The starting design is a nanobody (VHH) that lies across a helical surface and the neighboring strands and loop of an archaeal PadR family transcriptional regulator. Every structure and effect described here is a computed prediction rather than a measurement. Residues are numbered sequentially along each chain, not by an antibody scheme.

Target sequence: MRGFLSFLILWLLNKKPMNGAELASEIEKRKGFRPNPGTIYPALKELTIKKVIIIKAGNGNRKIYTITPNGKEELEIAKAIFLKTFYDVISK

Starting binder sequence: QVQLVESGGGLVQAGGSLRLSCAASGSTLSKYDIGWYRQAPGKQRDFLAVITDVGVTNYADSVKGRFTISRDNAKNTAYLQMNSLKVEDTAVYYCAAWGPYSDGIGYWGQGTQVTVSS

This is the structural model for those sequences.
Amino acid sequence: MRGFLSFLILWLLNKKPMNGAELASEIEKRKGFRPNPGTIYPALKELTIKKVIIIKAGNGNRKIYTITPNGKEELEIAKAIFLKTFYDVISK
Amino acid sequence: QVQLVESGGGLVQAGGSLRLSCAASGSTLSKYDIGWYRQAPGKQRDFLAVITDVGVTNYADSVKGRFTISRDNAKNTAYLQMNSLKVEDTAVYYCAAWGPYSDGIGYWGQGTQVTVSS
């Protein structure tokens, strides 16, 4: 998983399917900066190659990404590692 | 500019098979995600299938197991293999291309008619 951006994308898609623009907006709300197309779309491509997300296109003619079962498993592993790391920081 | 032309449509009996082609000209398809849609009279265009520039696929639930999308970048062409056709598959079929850095479709073909008789 490529860094914190990929984790955040996966976490957001676990909430609901989104297109790239919606993801960029949600990331901006949390990081204060909107990822540009040259950053977010390669991250989405990598996650798609790993089969942790899939492309779904609905009636709106836009690419929509959704998390897969493999993606949900990877997200839970990443959360556990993140929580363990955060717990160490707080208790020290 | 990319120009997309669908072919391979026609009349087929229910339970039959048909292979649609989407040939591109003006530019290569190799960096595009390619999709297939269909539109029955009086209805909106419905998504059927997508194949990414690296070959990852996904399908609408209504066609899973019956339709297969593929691409041949050397021939600058994408395909939709349609098996176990039903009367409700009757529609105009369109191919579409998404650019690598966008959510929206940049190019549409003109469509090819598929008619499934009972």

The binder's CDR2 rests on the target's helical T48 and I49 and strand residues I54 and I55, while its CDR3 reaches from the target's P37 and Y41 to N61 and K63. Binder D33 and D53 form salt bridges with target K63 and K45, respectively. Each mutant is built on the template, meaning the best design so far, and compared with it. The starting design is the initial template.

Swap in Y101S and G104R, both in CDR3, and the binder is predicted to bind much like the template. The ring of Y101 covers the target's helical P37, G38, Y41 and P42, whereas serine reaches only Y41. Binder G104 grazes the target's loop at N61 and R62, and arginine there brings a positive charge near that of R62. Both changes look unfavorable, so the contacts do not explain the even result. Neither is kept.

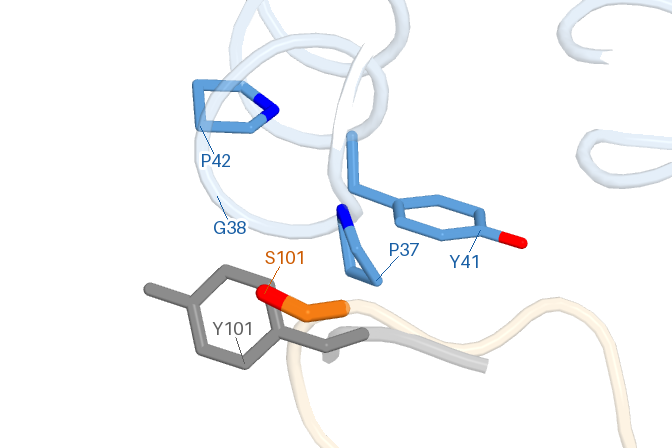
Y101S beside target P37, G38, Y41 and P42, with the old side chain in gray, the new one in orange and target residues in blue. Dashes in these pictures mark polar contacts in a single prediction; the text counts only contacts that most of the models share.

The short version for D33Y with I105V: worse predicted binding. In the template, D33 in CDR1 pairs with target K63, and I105 in CDR3 lies against target N61. The mutant cannot be placed reliably, so its contacts are unknown. Tyrosine has no charge to sustain the salt bridge, a plausible cause, though the two substitutions are not separated here.

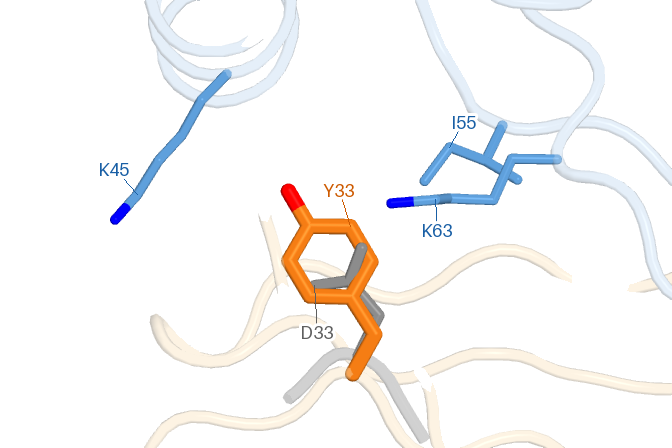
D33Y with target K45, I55 and K63.

As for S102N with D103M in CDR3, the binder is expected to bind worse. Binder S102 makes a backbone hydrogen bond to target K63. Binder D103 hydrogen-bonds to target Y41 and the backbone of G20 and A21, and its own backbone pairs with that of K63. No dependable model of the mutant emerges, but methionine lacks the oxygen atoms that probably support much of this network.

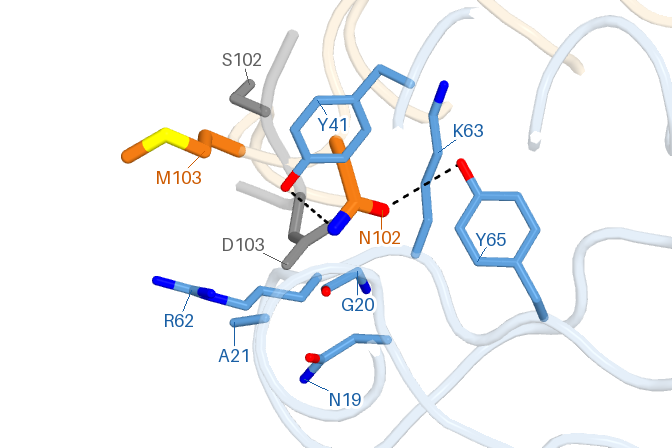
D103M and S102N among target G20, A21, Y41, R62 and K63.

The predicted verdict on V54L with N58D in CDR2 is that binding worsens. Binder V54 touches target I49, while binder N58 leans on target I54 and hydrogen-bonds to the backbone of I55. Leucine adds bulk, and aspartate gives up the amide that can donate a hydrogen bond. Either could matter, and the mutant's position is too uncertain to decide.

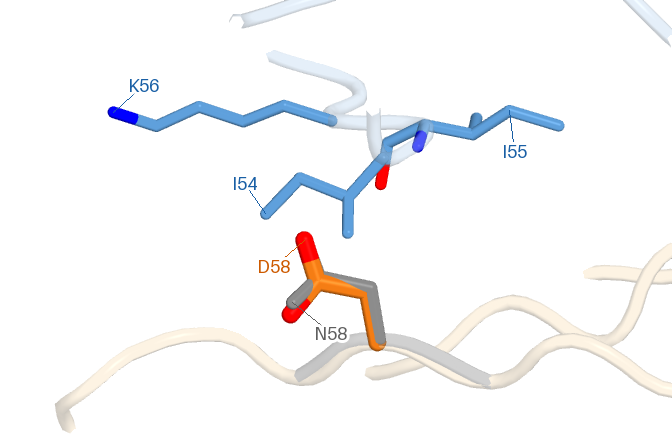
N58D, overlaid on the template's pose, beside target I54, I55 and K56.

Swap in W98F, Y101S, G104R and I105V, all in CDR3, and the binder is predicted to be stronger. The smaller ring of F98 keeps the contact with target K63. Binder V105 still touches target N61 and adds a hydrogen bond between their backbones. Binder S101 again reaches only target Y41, while R104 lies against target R62 despite their like charges.

Because Y101S and G104R were neutral as a pair, the gain appears to need W98F, I105V or both, perhaps because smaller side chains let CDR3 settle closer to the target's loop. This mutant becomes the template, with all four substitutions.

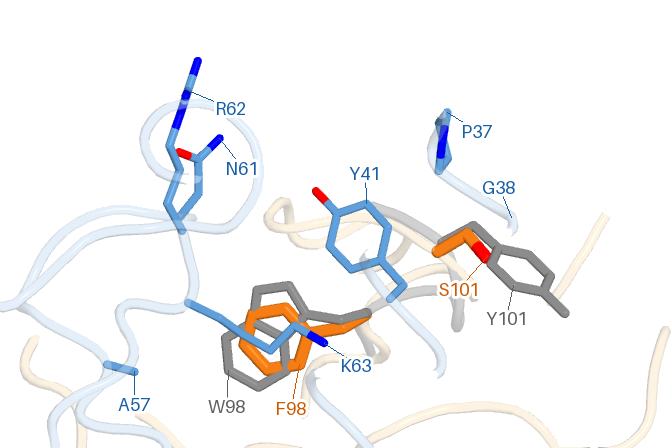
Y101S and W98F with target P37, G38, Y41, N61 and K63.

In short, N58S in CDR2 with G99L in CDR3 is predicted to improve binding. Serine preserves the hydrogen bond to the backbone of target I55 and also nestles against that residue, suggesting that a short polar side chain suits the strand edge. Binder position 99 has no lasting target contact as either glycine or leucine, so any effect is probably indirect, through loop shape. Binder D103 also gains contact with target R62. The credit cannot be divided, and both substitutions enter the template.

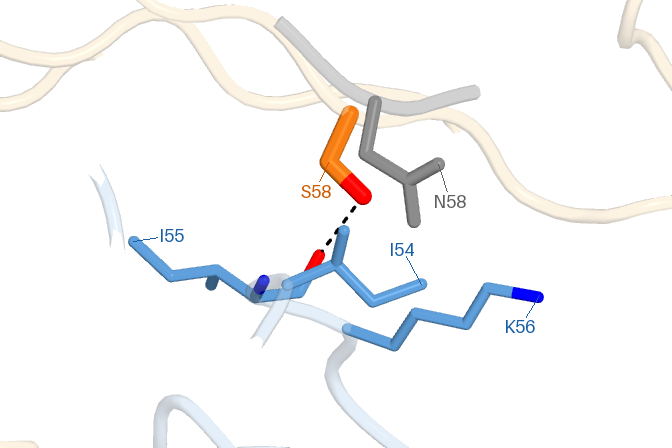
N58S beside target I54, I55 and K56.

As for D33Y with F98Y, the binder ends up far worse in predicted binding. Both original residues engage target K63, D33 through its charge and F98 through its ring. The mutant removes that charge and adds a hydroxyl to the ring, and it finds no reliable placement. Both mutants carrying D33Y thus fare badly, consistent with a need for the salt bridge.

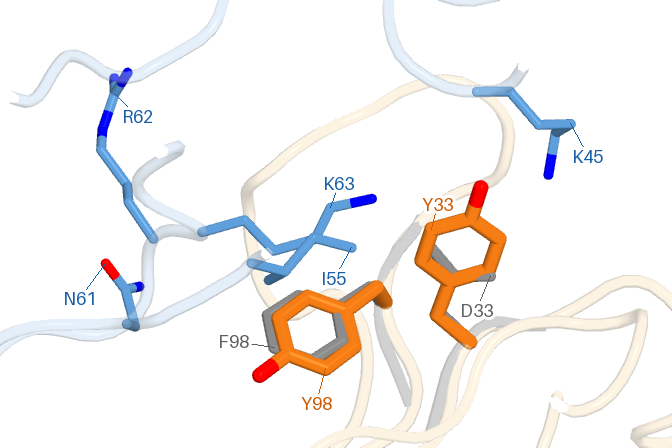
D33Y and F98Y, overlaid on the template's pose, near target K45, I55 and K63.

The computed verdict on T52P and Y59L in CDR2, with S102Q and V105L in CDR3, is sharply worsened binding. Binder positions 52 and 59 only brush the target beforehand, and touch it even less afterward. Binder Q102 and L105 retain the backbone hydrogen bonds to target K63 and N61.

Elsewhere, the binder's framework R45 and F47 gain contacts along the target's loop, but binder V56, S101 and D103 lose theirs with target T48, Y41 and N19, respectively. The binder seems to trade helix contact for loop contact, though no single substitution can be blamed. The template stands.

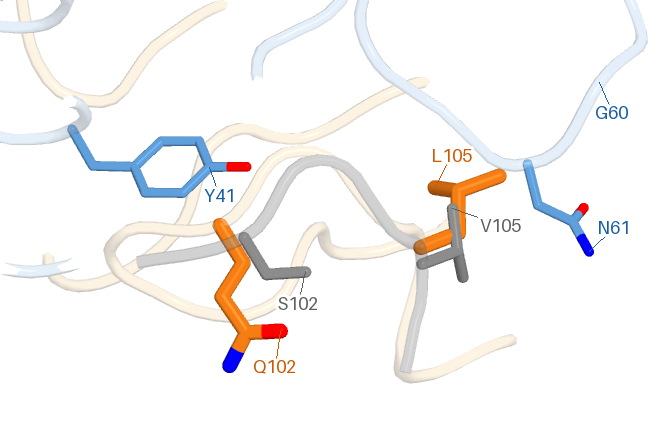
V105L and S102Q with target Y41, G60 and N61.

Swap in D33T and V105L, and the prediction is a much weaker binder, with no trustworthy pose. Threonine is close to aspartate in size but cannot form the salt bridge to target K63, which suggests that the bulk of tyrosine was not the only problem at this position. However, V105L, beside target N61, also appears in the preceding poor mutant and may share the blame.

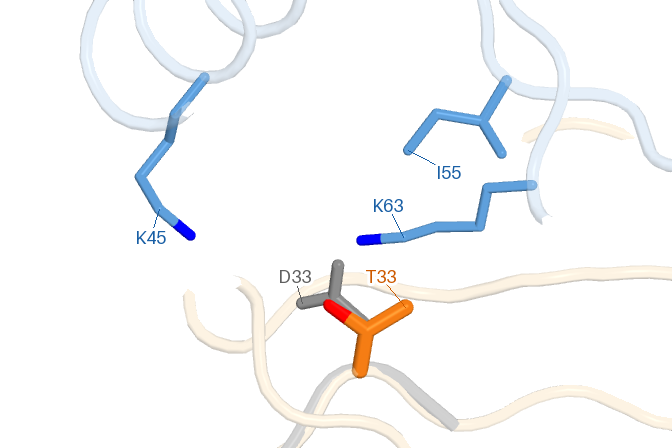
D33T, overlaid on the template's pose, with target K45, I55 and K63.

The short version for D103S with R104E: much worse binding is expected. Glutamate replaces the like-charge pairing with a salt bridge to target R62, which should help. Serine keeps the hydrogen bonds to target G20, Y41 and K63, but loses the one to A21, the salt bridge D103 makes with R62 in this template, and the close fit against the surrounding residues. The likeliest reading is that a favorable charge at binder position 104 cannot make up for the thinner network at 103.

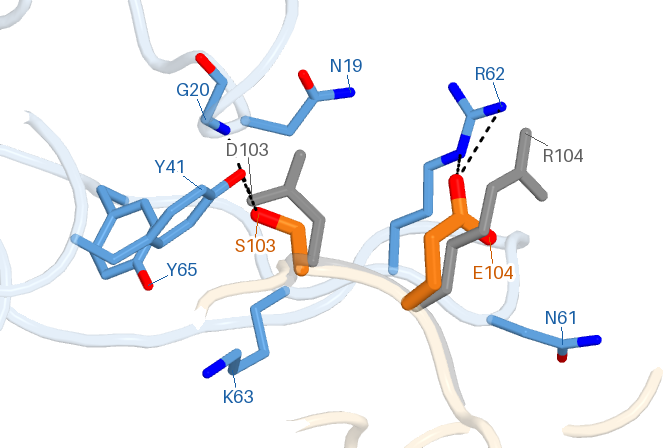
D103S and R104E among target N19, G20, Y41, R62 and K63.

As for D103G with R104Y, the binder is modelled as binding far worse, and its placement is unresolved. Glycine leaves no side chain to engage target G20, A21 and Y41, and it may loosen CDR3. Tyrosine removes the positive charge beside target R62, but any benefit is evidently too small to rescue the pair.

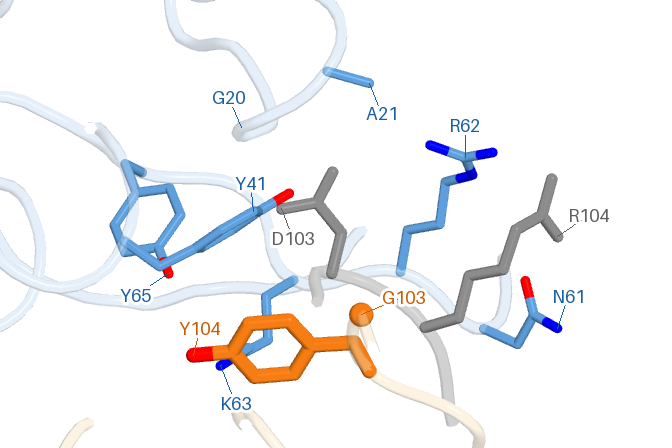
D103G and R104Y, overlaid on the template's pose, with target G20, A21, Y41 and R62.

The predicted verdict on S58W, F98Y, R104A and V105Y is that binding deteriorates greatly. The original residues meet target I55, K63, R62 and N61, respectively. The mutant puts large rings in place of compact serine and valine, adds a hydroxyl at 98 and shortens 104. Crowding is plausible, but without a credible model of the complex the cause remains open.

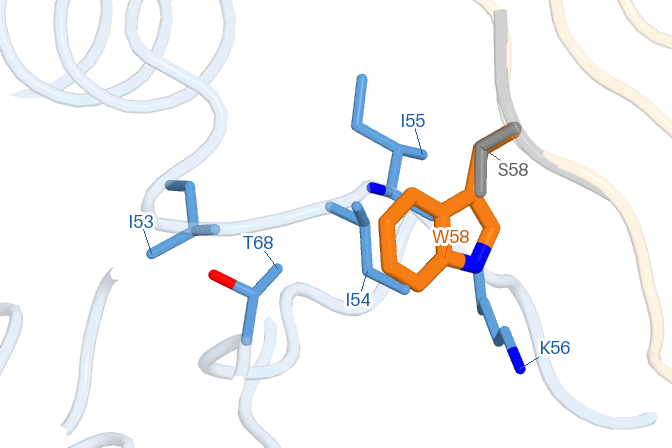
S58W, overlaid on the template's pose, beside target I54, I55 and K56.

Swap in V56Q and S58W in CDR2, and a weaker binder is expected. Glutamine keeps contact with target T48 and hydrogen-bonds to its backbone, but gives up valine's nonpolar contact with I49. Tryptophan spreads over target I55, K56 and A57 and loses the hydrogen bond to I55.

The binder's framework gains contacts, while its S102 loses the bond to target K63 and its D103 loses close contact with target G20 and R62. Larger CDR2 side chains may therefore unseat CDR3. Neither is kept.

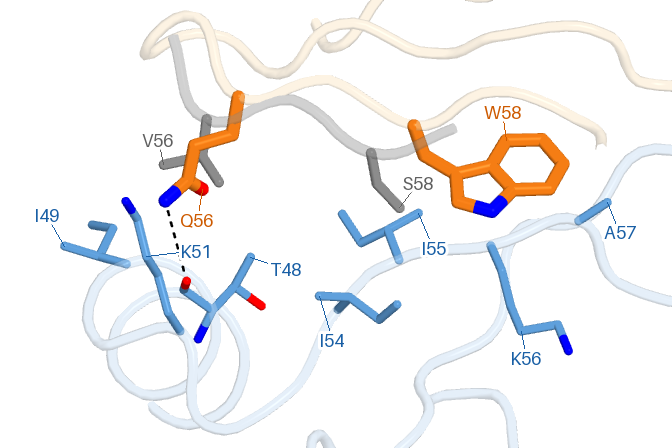
S58W and V56Q with target T48, I49, I55, K56 and A57.

In brief, V56H with V105M is predicted to weaken binding. Histidine touches target I49 but no longer T48. Methionine keeps the backbone bond to target N61 and extends to I55, A57 and K63, and the whole binder shifts. Binder D33 switches from target K63 to K45, while binder F47 and V50 lose their contacts with target A57 and I55. The added contacts apparently come at the cost of a better arrangement.

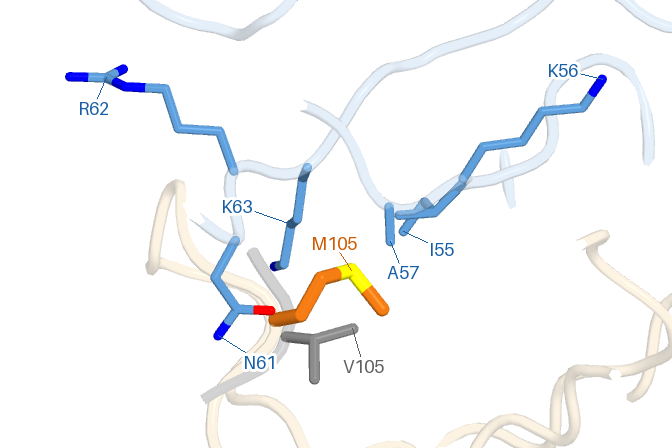
V105M, with the old binder overlaid on the new pose, near target I55, A57, N61 and K63.

As for S58R with V105A, the binder ends up with far poorer predicted binding and no settled position. Arginine puts a long, positive side chain where serine bonds to target I55, next to the target's positive K56. Alanine offers less surface to target N61 than valine does. Repulsion and lost contact are both possible explanations.

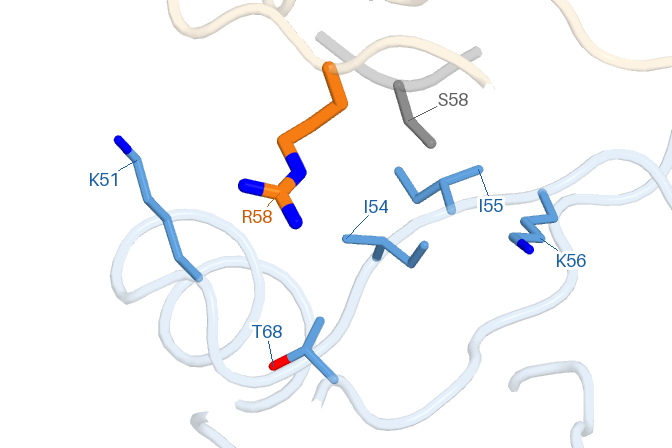
S58R with target K51, I54, I55 and K56.

The computed verdict on Y59D in CDR2 with S101Y in CDR3 is improved binding. Restoring tyrosine at 101 extends the contact from target Y41 alone to P37, Y41 and P42, a ring-rich patch well suited to an aromatic side chain. Binder D59, like the tyrosine it replaces, only skims target K56, though its negative charge may complement that lysine. The contacts point more toward Y101, but its effect is not isolated. Both substitutions pass into the template.

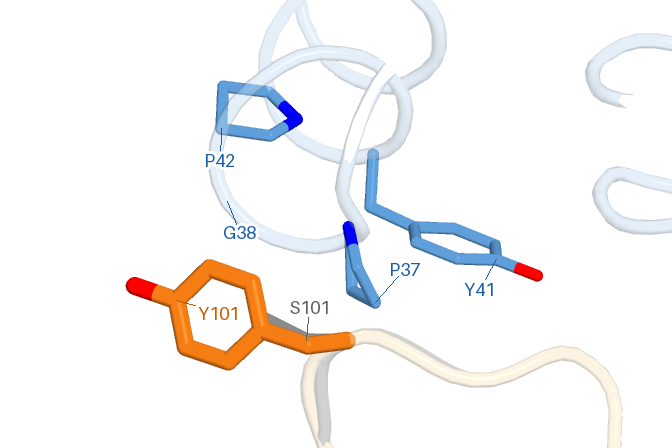
S101Y against target P37, G38, Y41 and P42.

Swap in T52M, V56P, D103F and R104Y, and the binder is predicted to be far weaker, with no reliable pose. Binder T52 has little target contact to lose, but proline could distort CDR2 where V56 meets target T48 and I49. Phenylalanine cannot make the side-chain hydrogen bonds of D103, and tyrosine adds a second ring beside target R62. The loss fits the other replacements of D103, although all came with additional substitutions.

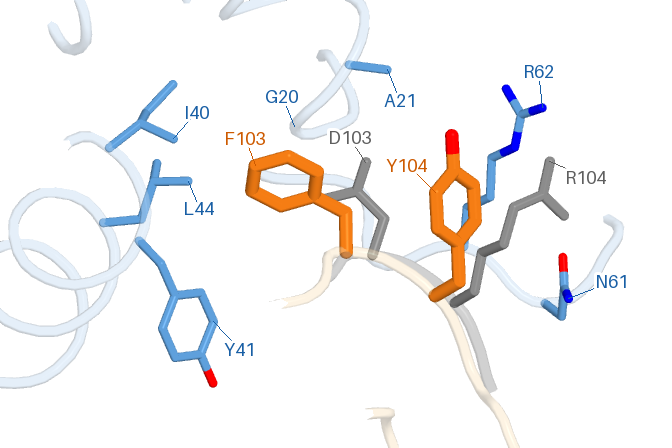
D103F and R104Y, with target G20, A21, Y41 and R62.

The best design overall is the template produced by Y59D and S101Y. It differs from the start by N58S, Y59D, W98F, G99L, G104R and I105V. Its predicted binding is far better than that of the starting design, and its modelled interface is of moderate confidence.

Final binder sequence: QVQLVESGGGLVQAGGSLRLSCAASGSTLSKYDIGWYRQAPGKQRDFLAVITDVGVTSDADSVKGRFTISRDNAKNTAYLQMNSLKVEDTAVYYCAAFLPYSDRVGYWGQGTQVTVSS

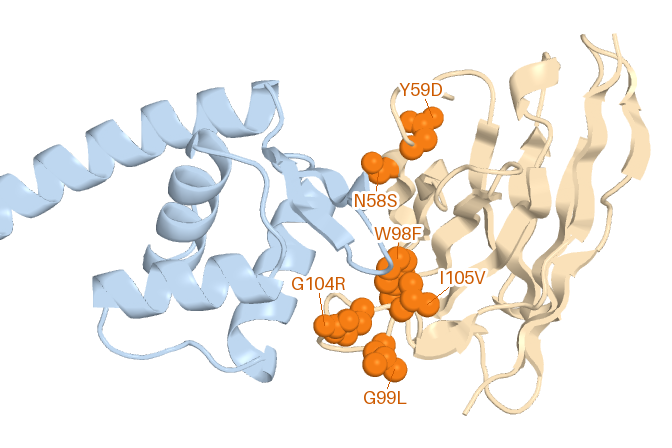
The final complex, with the target in pale blue, the binder in pale orange and the side chains that differ from the start as orange spheres.

Against this target, the predictions favor an aspartate at binder position 103, hydrogen-bonded to target G20, A21 and Y41, and an acidic residue at 33 to pair with target K63. Binder D53 and framework D61 form further salt bridges with target K45 and K56, though neither is varied. Aromatic rings suit binder position 101, over target P37, Y41 and P42, and position 98, where phenylalanine meets target K63.

Elsewhere the predictions favor compact side chains: valines at binder positions 50, 54 and 56 against target I55, I49 and T48, serine at 58 for the backbone of target I55, and valine at 105 alongside target N61. Arginine at 104 is tolerated despite the nearby target R62. Since every mutant combines substitutions, these preferences are inferences. The changes they argue against are replacing D33 or D103, adding a hydroxyl to F98, and placing bulky residues at 56, 58 or 105, where extra local contact can cost contacts across the rest of the interface.